Student: The target is the purine-binding chemotaxis protein CheW from Bacillota.

Target sequence: MSENQLVVFRLGGEEYGIDILVVKEIIRYRKTVKLPECPDFVEGIINYRDSIVPILDLNKRFKLGGKETGDSTRVIIVGIGGLNGRQVGFMVDEVEEVLRLDEACIEEPPETVASSMDRQFIRGVGKLEGRLIIILDIEKVLSETEKAHLQEISE

Starting minibinder: SRKEFIRELEKELKKRLVEKYTKEAIERGVLPPEKVKEFQRILRKLIKQFAEIVAIFAKHGVKEYFGAAEEAFGKVAEMQIEEYREEQRRKQ

The predicted pose of the binder on its target:
């Protein structure tokens, strides 16, 4: 099968996608327990199904503009090998749809795309009539978040 | 190291908080004696996960952070007790 199914969501007025296979659930935003002295993109943690799940504000993680938390705000719970196999929640402005794209509609990101977001986080770009969907490499996003944090901490 | 920080934080939180919140849950009447070991197992699991997350995201990962971490996990423990209270209400 050459089709990819993406959860499409918005950050700062742009459309992003992640592979539905890593998505465990999409929930409404809920109050988090704040962690003091963490980077500003760490919204906090929640207790989700008897597990601690950190919530990352992707607008802040990628240094994008965004809306304040509101009725459309969603948390996309993902689960993969990143962060020692834990679940992570991505706080996003809103979730649009689940979209199927043929692999032929997915292009390599242009060299000039990395102005406000590191190109290494981008798996590809899906093009639909009038829409451009930035497809994220979730394992890379999670692993680079961990690496960047460790570089700030002297060993 | 990061692993040493996780072990120390995990050990300290388990030492300080598991018995404390077990007693509070019992005193609040939401934790029957036969569920105590399960409750404590869940708290220890949550403490381990919490320590790992703190080690990843806290800017400095130093010992002065332990007090703030204890306070933050206390809020998680309160949420766990309240979830258990609501579960008990549904069974009644």
């Amino acid at each position: 099968m050459s089709e990819n199914q993406l959860v499409v969501f918005r950050l700062g007025g742009e459309e992003y996608g992640i592979d539905i296979l890593v998505v465990k659930e999409i929930i409404r935003y809920r109050k988090t327990v704040k962690l003091p002295e963490c980077p500003d993109f760490v919204e906090g943690i929640i207790n989700y199904r008897d597990s601690i799940v950190p919530i990352l504000d992707l607008n802040k993680r990628f240094k994008l503009g965004g809306k304040e938390t509101g009725d459309s705000t969603r948390v996309i719970i993902v689960g993969i090998g990143g962060l020692n196999g834990r679940q992570v929640g991505f706080m996003v402005d809103e979730v649009e749809e689940v979209l199927r794209l043929d692999e032929a509609c997915i292009e390599e990101p242009p060299e000039t795309v990395a102005s406000s977001m590191d190109r290494q986080f981008i798996r590809g770009v899906g093009k639909l009539e009038g829409r451009l969907i930035i497809i994220l490499d979730i394992e890379k996003v999670l692993s680079e978040t961990e690496k960047a944090h460790l570089q700030e901490i002297s060993e | 190291s990061r692993k040493e920080f996780i072990r120390e934080l995990e050990k300290e939180l388990k030492k300080r908080l598991v018995e404390k919140y077990t007693k509070e849950a019992i005193e609040r009447g939401v934790l029957p004696p036969e569920k105590v070991k399960e409750f404590q197992r869940i708290l220890r699991k949550l403490i381990k996960q919490f320590a790992e997350i703190v080690a990843i995201f806290a800017k400095h990962g130093v010992k002065e952070y332990f007090g703030a971490a204890e306070e933050a996990f206390g809020k998680v423990a309160e949420m766990q007790i309240e979830e258990y209270r609501e579960e008990q209400r549904r069974k009644q």

Tutor: All structures and binding outcomes here are computed predictions, with no experiments behind them.

Student: The first candidate edits the binder with p.Leu46Lys and p.Glu64Lys. Leu46, in helix 2, rests against target Ser51 and Ile52; Glu64, in helix 3, has no stable contact. Would these edits be expected to raise or lower binding?

Tutor: Raise it, most likely, so both carry forward. Lys46 keeps those contacts, adds target Asp50 and hydrogen-bonds to Asn47, which loses its bond to binder Gln80. Lysine's long stem and polar tip plausibly suit this partly polar patch. Lys64 makes no lasting contact, though neither edit is tested alone.

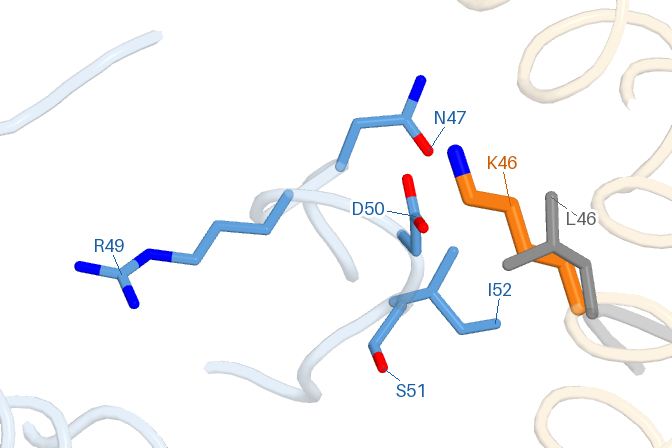
Binder p.Leu46Lys, old side chain gray and new orange, with target Asn47, Asp50, Ser51 and Ile52 in blue. The close-ups each come from a single predicted structure, whose polar contacts are dashed; only those that persist from model to model count as bonds in the text.

Student: Binder Ile53, in helix 2, touches target Ile45, Ile52 and Pro54; Met79, in helix 3, touches target Asn47. Should I expect p.Ile53Phe with p.Met79Asp to boost binding?

Tutor: Yes, a boost is likely, and this becomes the best design so far. Phe53 trades target Ile52 for Leu35 and Val42, while Asp79 hydrogen-bonds to target Asn47. Either the wider hydrophobic reach or the polar pairing could be responsible.

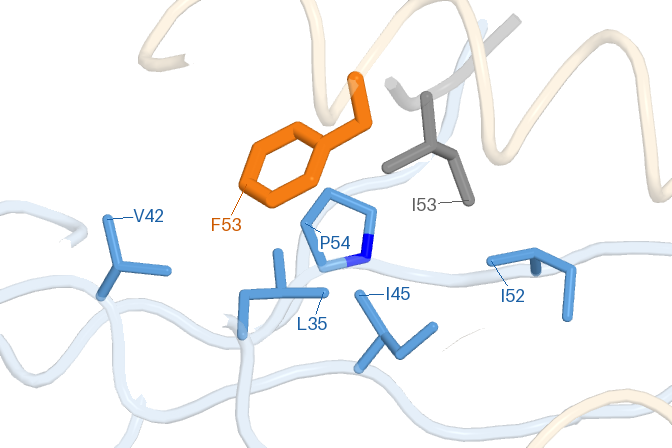
Binder p.Ile53Phe with target Leu35, Val42, Ile45, Ile52 and Pro54.

Student: Binder Arg2, in helix 1, has no stable contact, and Tyr65, in helix 3, lies against target Pro36. Is p.Arg2Tyr with p.Tyr65Leu predicted to be an improvement?

Tutor: No, a step backward. Tyr2 finds no partner and Leu65 still meets target Pro36, but the binder shifts, and its Phe53 loses target Leu35 and Val42. An aromatic ring against the proline may seat it better.

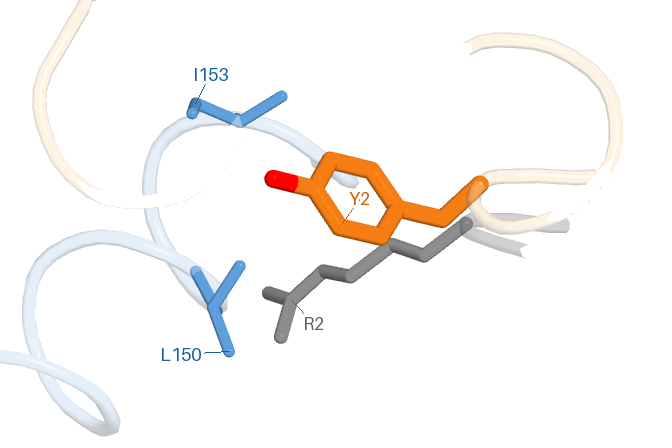
Binder p.Arg2Tyr with target Leu150 and Ile153, the old binder overlaid on the new pose.

Student: In helix 3, Ala72 touches target Val33 and Val76 touches target Asn47. Is the candidate with p.Ala72Phe and p.Val76Ile predicted to be a poorer binder than the best design so far?

Tutor: Yes, it is modelled as poorer. Ile76 keeps its partner and Phe72 adds target Ile45, Ile46, Asn47 and Ile52, but binder Lys46 loses its packing along target Asp50 to Ile52. The extra bulk seems to displace useful contacts.

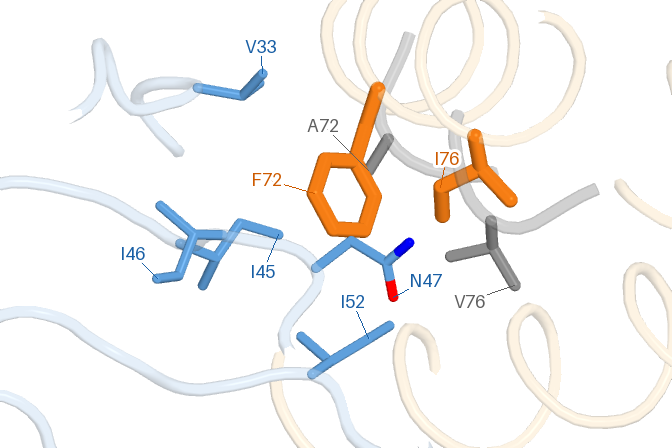
Binder p.Ala72Phe and p.Val76Ile with target Val33, Ile45, Ile46, Asn47 and Ile52.

Student: Binder Arg2 lacks a steady partner, while Glu71, in helix 3, leans on target Val33. Would p.Arg2Gln with p.Glu71Leu raise or lower predicted binding?

Tutor: Neither; binding is expected to stay about the same, and the edits are not kept. Gln2 stays free and Leu71 still touches target Val33, a contact that apparently needs no charge.

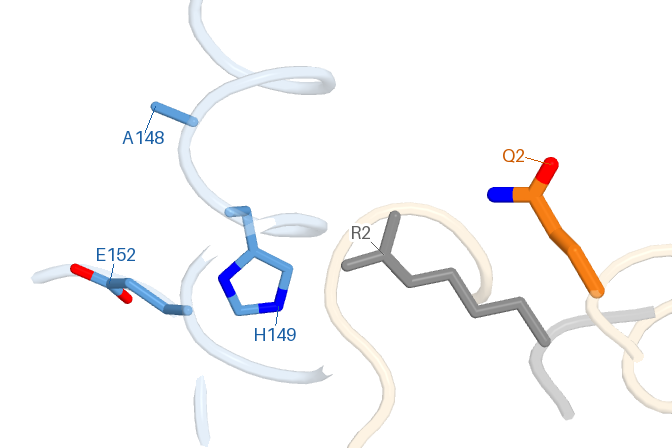
Binder p.Arg2Gln with target Ala148, His149 and Glu152.

Student: In helix 2, Phe50 sits against target Leu35 and Ile45, while binder Glu52 has no regular contact. Should I expect p.Phe50Gln with p.Glu52Asp to boost binding?

Tutor: No, expect a large decline. The candidate cannot be placed reliably on the target, so its contacts are unknown. Swapping a ring for a polar amide on a hydrophobic patch is the likelier cause, but Asp52, less suited to helices, may contribute.

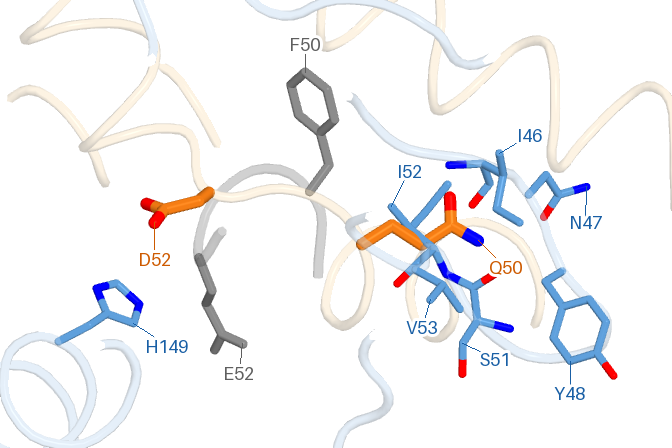
Binder p.Phe50Gln and p.Glu52Asp overlaid on the earlier pose, with target Ile46, Asn47, Ile52 and His149.

Student: Next come p.Arg2Asn and p.His60Asn. Arg2 is still unpartnered; His60, in a binder loop, touches and hydrogen-bonds to target Glu37. Is an improvement predicted?

Tutor: No, roughly equal, so neither is kept. Asn2 grazes target His149, Asn60 preserves the hydrogen bond, and binder Lys64 gains a salt bridge to target Glu37. One polar group seems to stand in for another.

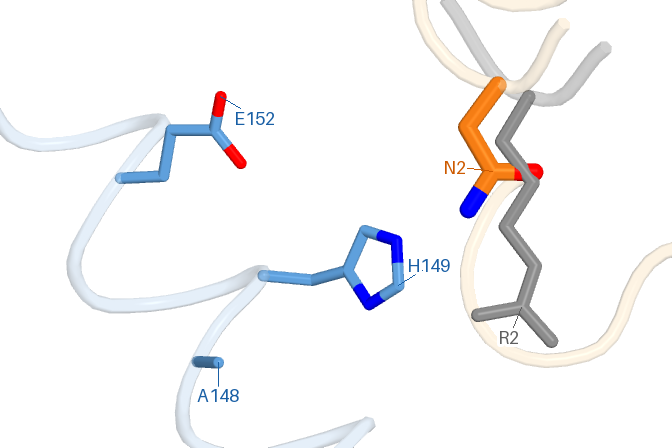
Binder p.Arg2Asn with target Ala148, His149 and Glu152.

Student: Phe57, ending helix 2, contacts target Pro39, Phe41, Val42 and Thr145; binder Asp79 bonds to target Asn47. Are p.Phe57Leu and p.Asp79Ala expected to make a poorer binder?

Tutor: Yes, a far poorer one in the prediction. The binder moves, with Leu57 touching target Val42 and Pro54 and making a backbone hydrogen bond to His149. Ala79 only brushes target Asn47. Losing the broad ring and the polar pairing may both hurt.

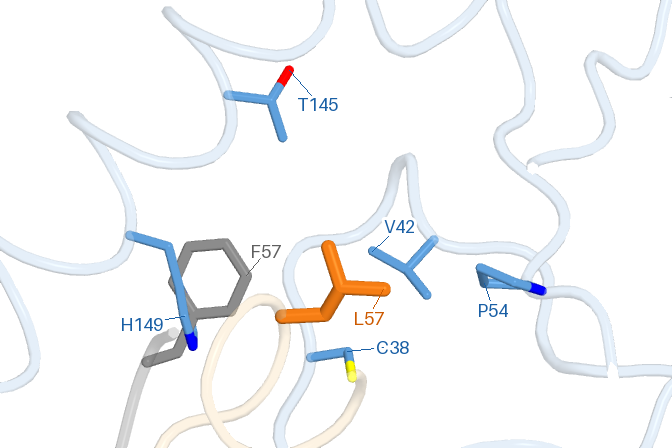
Binder p.Phe57Leu with target Val42, Pro54, Thr145 and His149, the old binder overlaid on the new pose.

Student: Binder Lys46 hydrogen-bonds to target Asn47 and the Arg49 backbone and lies along Asp50 to Ile52. Binder Ala72 meets target Val33. Would p.Lys46Leu with p.Ala72Tyr raise or lower modelled binding?

Tutor: Lower it, most likely. Leu46 loses both hydrogen bonds and target Ile52. Tyr72 spreads as phenylalanine did and bonds to the target's Ile46 backbone, but that apparently cannot replace lysine's polar tip, or the ring itself is too bulky.

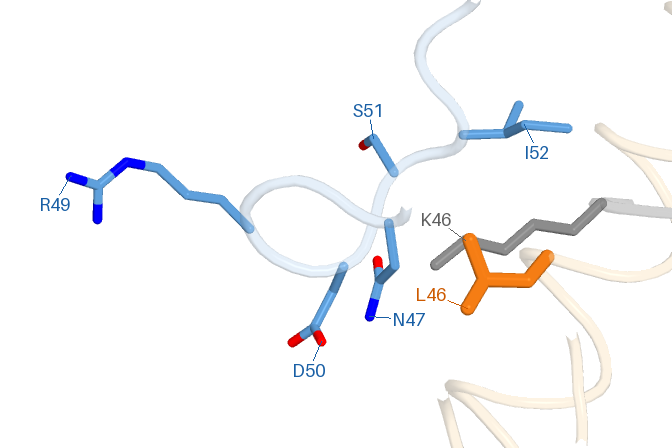
Binder p.Lys46Leu with target Asn47, Arg49, Asp50, Ser51 and Ile52.

Student: In helix 3, Ala68 skims target Val33 through Pro36, and binder Val76 meets target Asn47. Should I expect p.Ala68Gly with p.Val76Phe to boost binding?

Tutor: No, expect a steep decline. Gly68 skims only target Pro36. Phe76 adds target Val33, Ile45 and Ile46, while binder Phe53 loses target Leu35, Val42 and Ile45. The rings may compete for space, and glycine may loosen the helix.

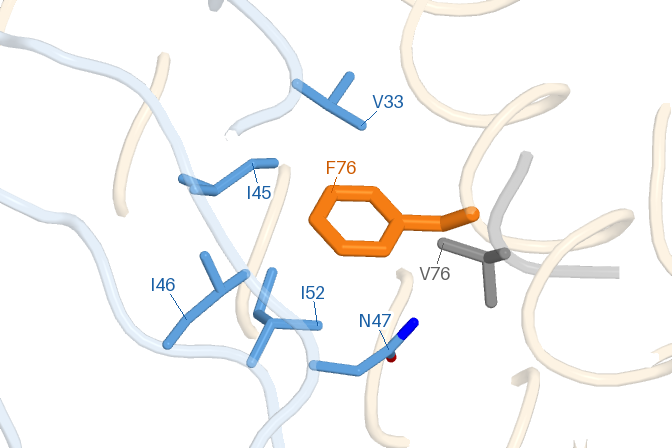
Binder p.Val76Phe with target Val33, Ile45, Ile46 and Asn47, the old binder overlaid on the new pose.

Student: With p.Phe57His and p.Asp79Asn, we replace the ring on target Pro39, Phe41, Val42 and Thr145, and the acid bonded to target Asn47. Is that a predicted improvement?

Tutor: No, a step backward. His57 touches just target Cys38 and Pro39, and Asn79 hardly reaches target Asn47. Histidine is probably too small and polar here, though the lost hydrogen bond could also matter.

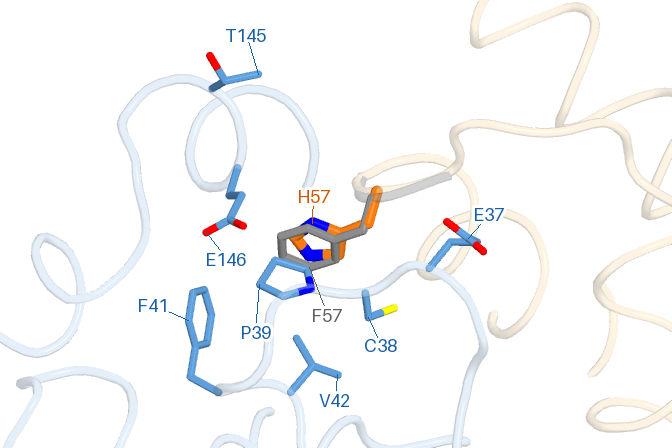
Binder p.Phe57His with target Cys38, Pro39, Phe41, Val42 and Thr145.

Student: Binder Phe57 covers that same patch, and Ala68 lightly meets target Val33 through Pro36. Are p.Phe57Ile and p.Ala68Trp predicted to give a poorer binder?

Tutor: Yes, poorer as modelled. Ile57 contacts target Cys38 and His149, and Trp68 lies on target Leu35 and Pro36. The binder repositions, and its Lys46 loses the bond to target Arg49. Less bulk at 57 and more at 68 may tilt it unfavorably.

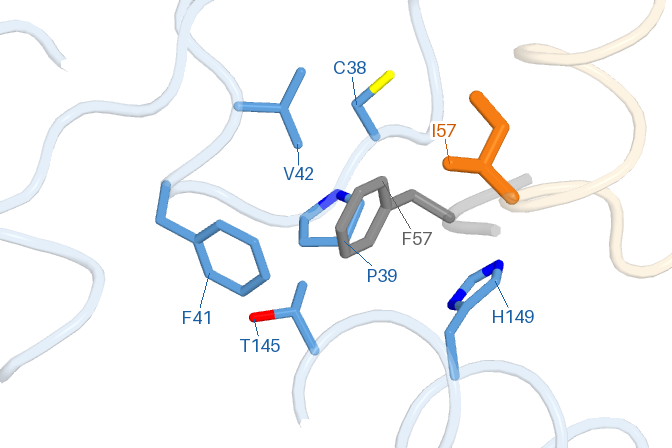
Binder p.Phe57Ile with target Cys38, Pro39, Phe41, Val42 and His149.

Student: Binder Lys46 bonds to target Asn47 and Arg49, while Ile56, in helix 2, just brushes target Arg86 and His149. Would p.Lys46Asn with p.Ile56Val raise or lower the expected binding?

Tutor: Lower it, most likely. Asn46 bonds instead to the backbone of target Asp50 and Ile52, and Val56 meets target Glu146. Asparagine may be too short to reach lysine's partners, suggesting that polarity alone is not enough.

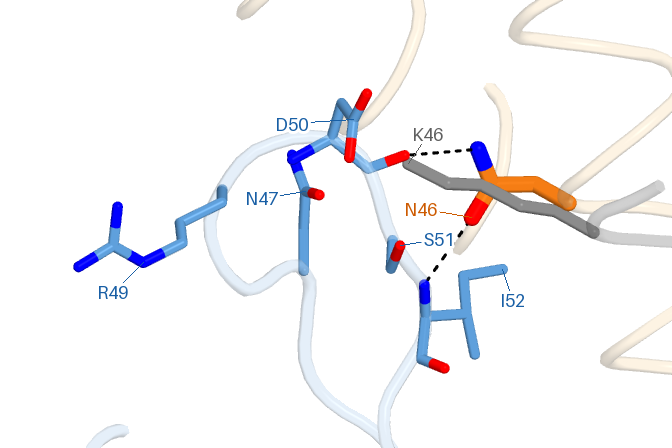
Binder p.Lys46Asn with target Asn47, Arg49, Asp50, Ser51 and Ile52.

Student: In helix 3, Phe73 touches target Ile52, and Asp79 bonds to target Asn47. Should I expect a boost from p.Phe73Leu with p.Asp79Gln?

Tutor: No, expect no real change, so the best design so far stands. Leu73 loses contact, but Gln79 keeps the bond to target Asn47. That ring appears dispensable, and hydrogen bonding at 79 may matter more than charge.

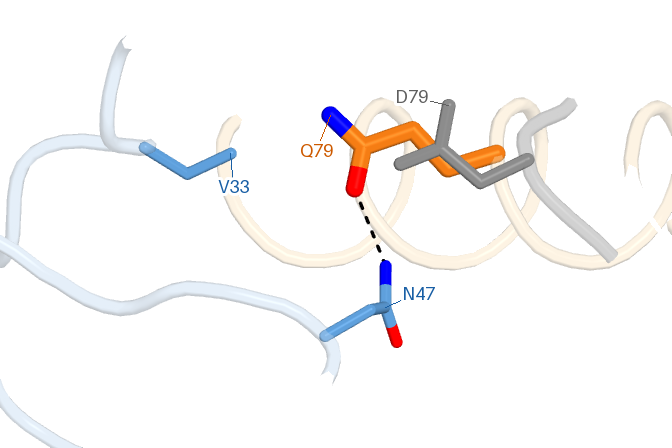
Binder p.Asp79Gln with target Val33 and Asn47, the old binder overlaid on the new pose.

Student: Gln49, in helix 2, touches target Ser51 and bonds to the Ile52 backbone; binder Val76 rests on target Asn47. Is p.Gln49His with p.Val76Ile predicted to improve on the best design so far?

Tutor: No, a step backward. His49 touches target Ile52 without the hydrogen bond. Ile76 adds target Val33, Ile45 and a backbone bond to Asn47, yet binder Lys46 loses its bond to target Arg49. The lost bonds may outweigh the gains.

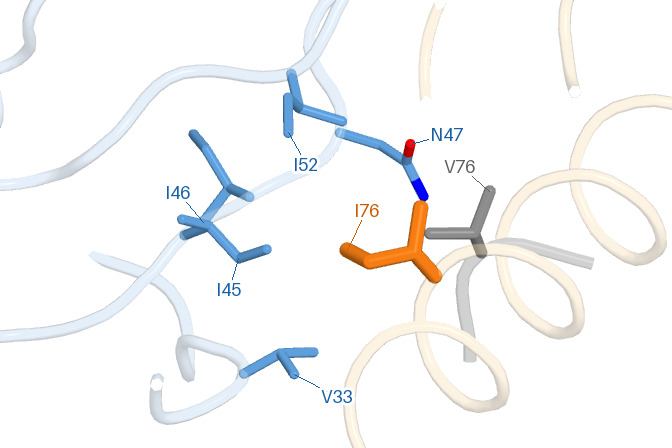
Binder p.Val76Ile with target Val33, Ile45 and Asn47, the old binder overlaid on the new pose.

Student: In helix 2, Ala55 has no lasting contact, and Ile56 grazes target Arg86 and His149. Is the candidate with p.Ala55Leu and p.Ile56Gln expected to be a poorer binder?

Tutor: Yes, it is predicted to be much poorer. Leu55 stays off the target, Gln56 hydrogen-bonds to target Glu146, and some packing on target Leu35, Pro36 and Val42 disappears. The contacts do not explain so large a drop.

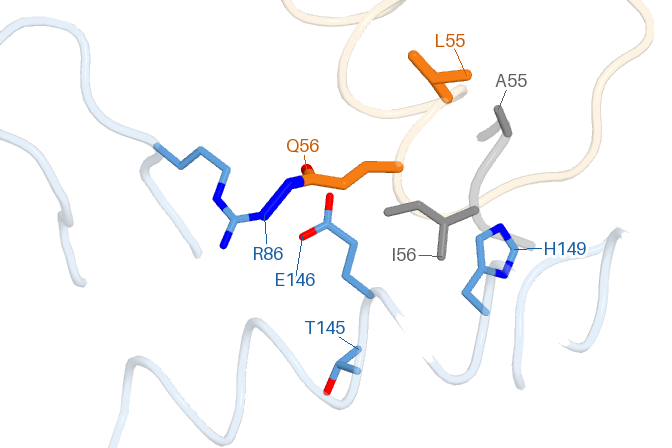
Binder p.Ile56Gln and p.Ala55Leu with target Arg86, Thr145, Glu146 and His149.

Student: Binder Phe53 covers target Leu35, Val42, Ile45 and Pro54; Ala58, in the loop after helix 2, has no stable contact. Would p.Phe53Ile with p.Ala58Gly raise or lower predicted binding?

Tutor: Raise it, most likely, and both carry forward. Ile53 returns to target Ile45, Ile52 and Pro54, and Gly58 skims target Glu37 and Cys38. Binder Phe57 trades target Pro39 and Thr145 for Pro54, and binder Arg2 bonds to target His149. Glycine may let the helix end settle differently. The reversal also cautions against crediting Phe53 for the earlier gain.

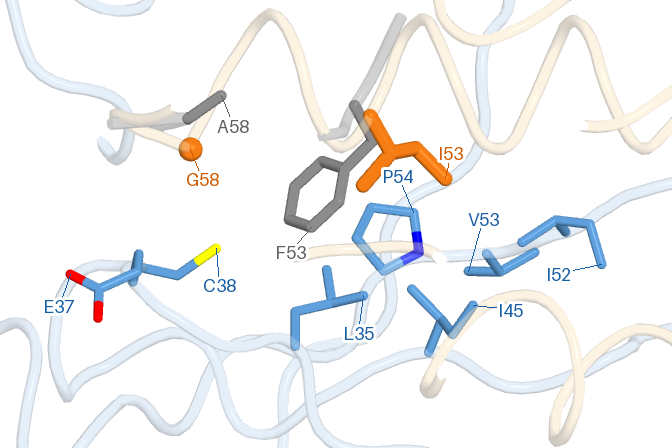
Binder p.Phe53Ile and p.Ala58Gly with target Glu37, Cys38, Ile45, Ile52 and Pro54.

Student: Binder Gly58 skims target Glu37 and Cys38, and binder Ala68 skims target Val33 through Pro36. Should I expect p.Gly58Asp with p.Ala68Arg to boost binding?

Tutor: No, expect a large decline. Asp58 grazes target Glu37, and Arg68 settles on target Pro36, which binder Tyr65 no longer touches or bonds to. Arginine may displace the tyrosine, while aspartate brings like charges together and restricts the loop.

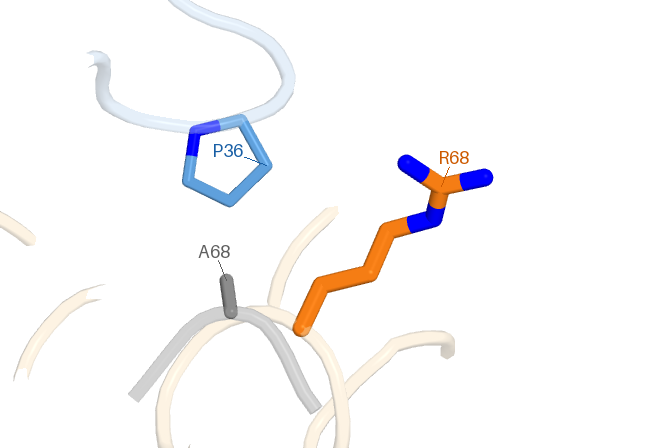
Binder p.Ala68Arg with target Pro36, the old binder overlaid on the new pose.

Student: Which design is best overall?

Tutor: The one carrying p.Leu46Lys, p.Ala58Gly, p.Glu64Lys and p.Met79Asp, with Ile53 restored. It is predicted to bind far better than the start, with a confidently modelled interface.

Final sequence: SRKEFIRELEKELKKRLVEKYTKEAIERGVLPPEKVKEFQRILRKKIKQFAEIVAIFGKHGVKKYFGAAEEAFGKVAEDQIEEYREEQRRKQ

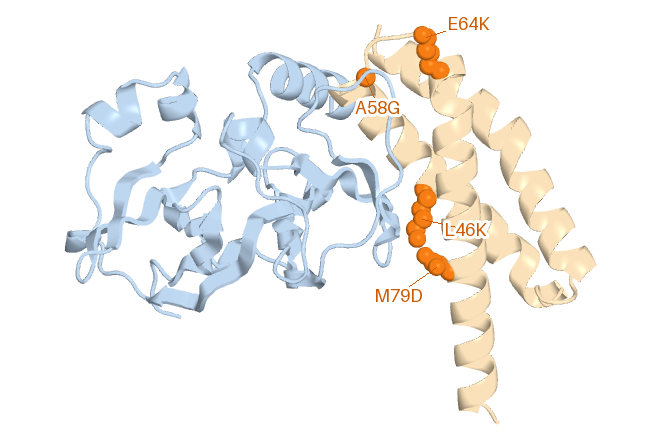
The final complex, target pale blue and binder pale orange, with side chains that differ from the start as orange spheres.

Student: What does this target want from a binder?

Tutor: Paired edits leave individual preferences uncertain, but the predictions favor a hydrophobic face on helix 2. That puts Phe50 on target Leu35 and Ile45, Ile53 on target Ile45, Ile52 and Pro54, and Ile56 against the target helix bearing Leu150 and Ile153. Binder Phe57 nestles among target Val42, Pro54, Leu56 and Leu142, and every candidate replacing it fares worse.

Around that face, they favor polar groups with the reach to hydrogen-bond: Lys46 to target Asn47 and the Arg49 backbone, Gln49 to the target's Ile52 backbone, Tyr65 to the target's Pro36 backbone, and aspartate or glutamine at 79 to target Asn47.

They also favor keeping binder Gly58, Ala68, Ala72 and Val76 small. They disfavor added bulk there and polar replacements on the hydrophobic face, since a side chain that gains contacts often comes with losses elsewhere.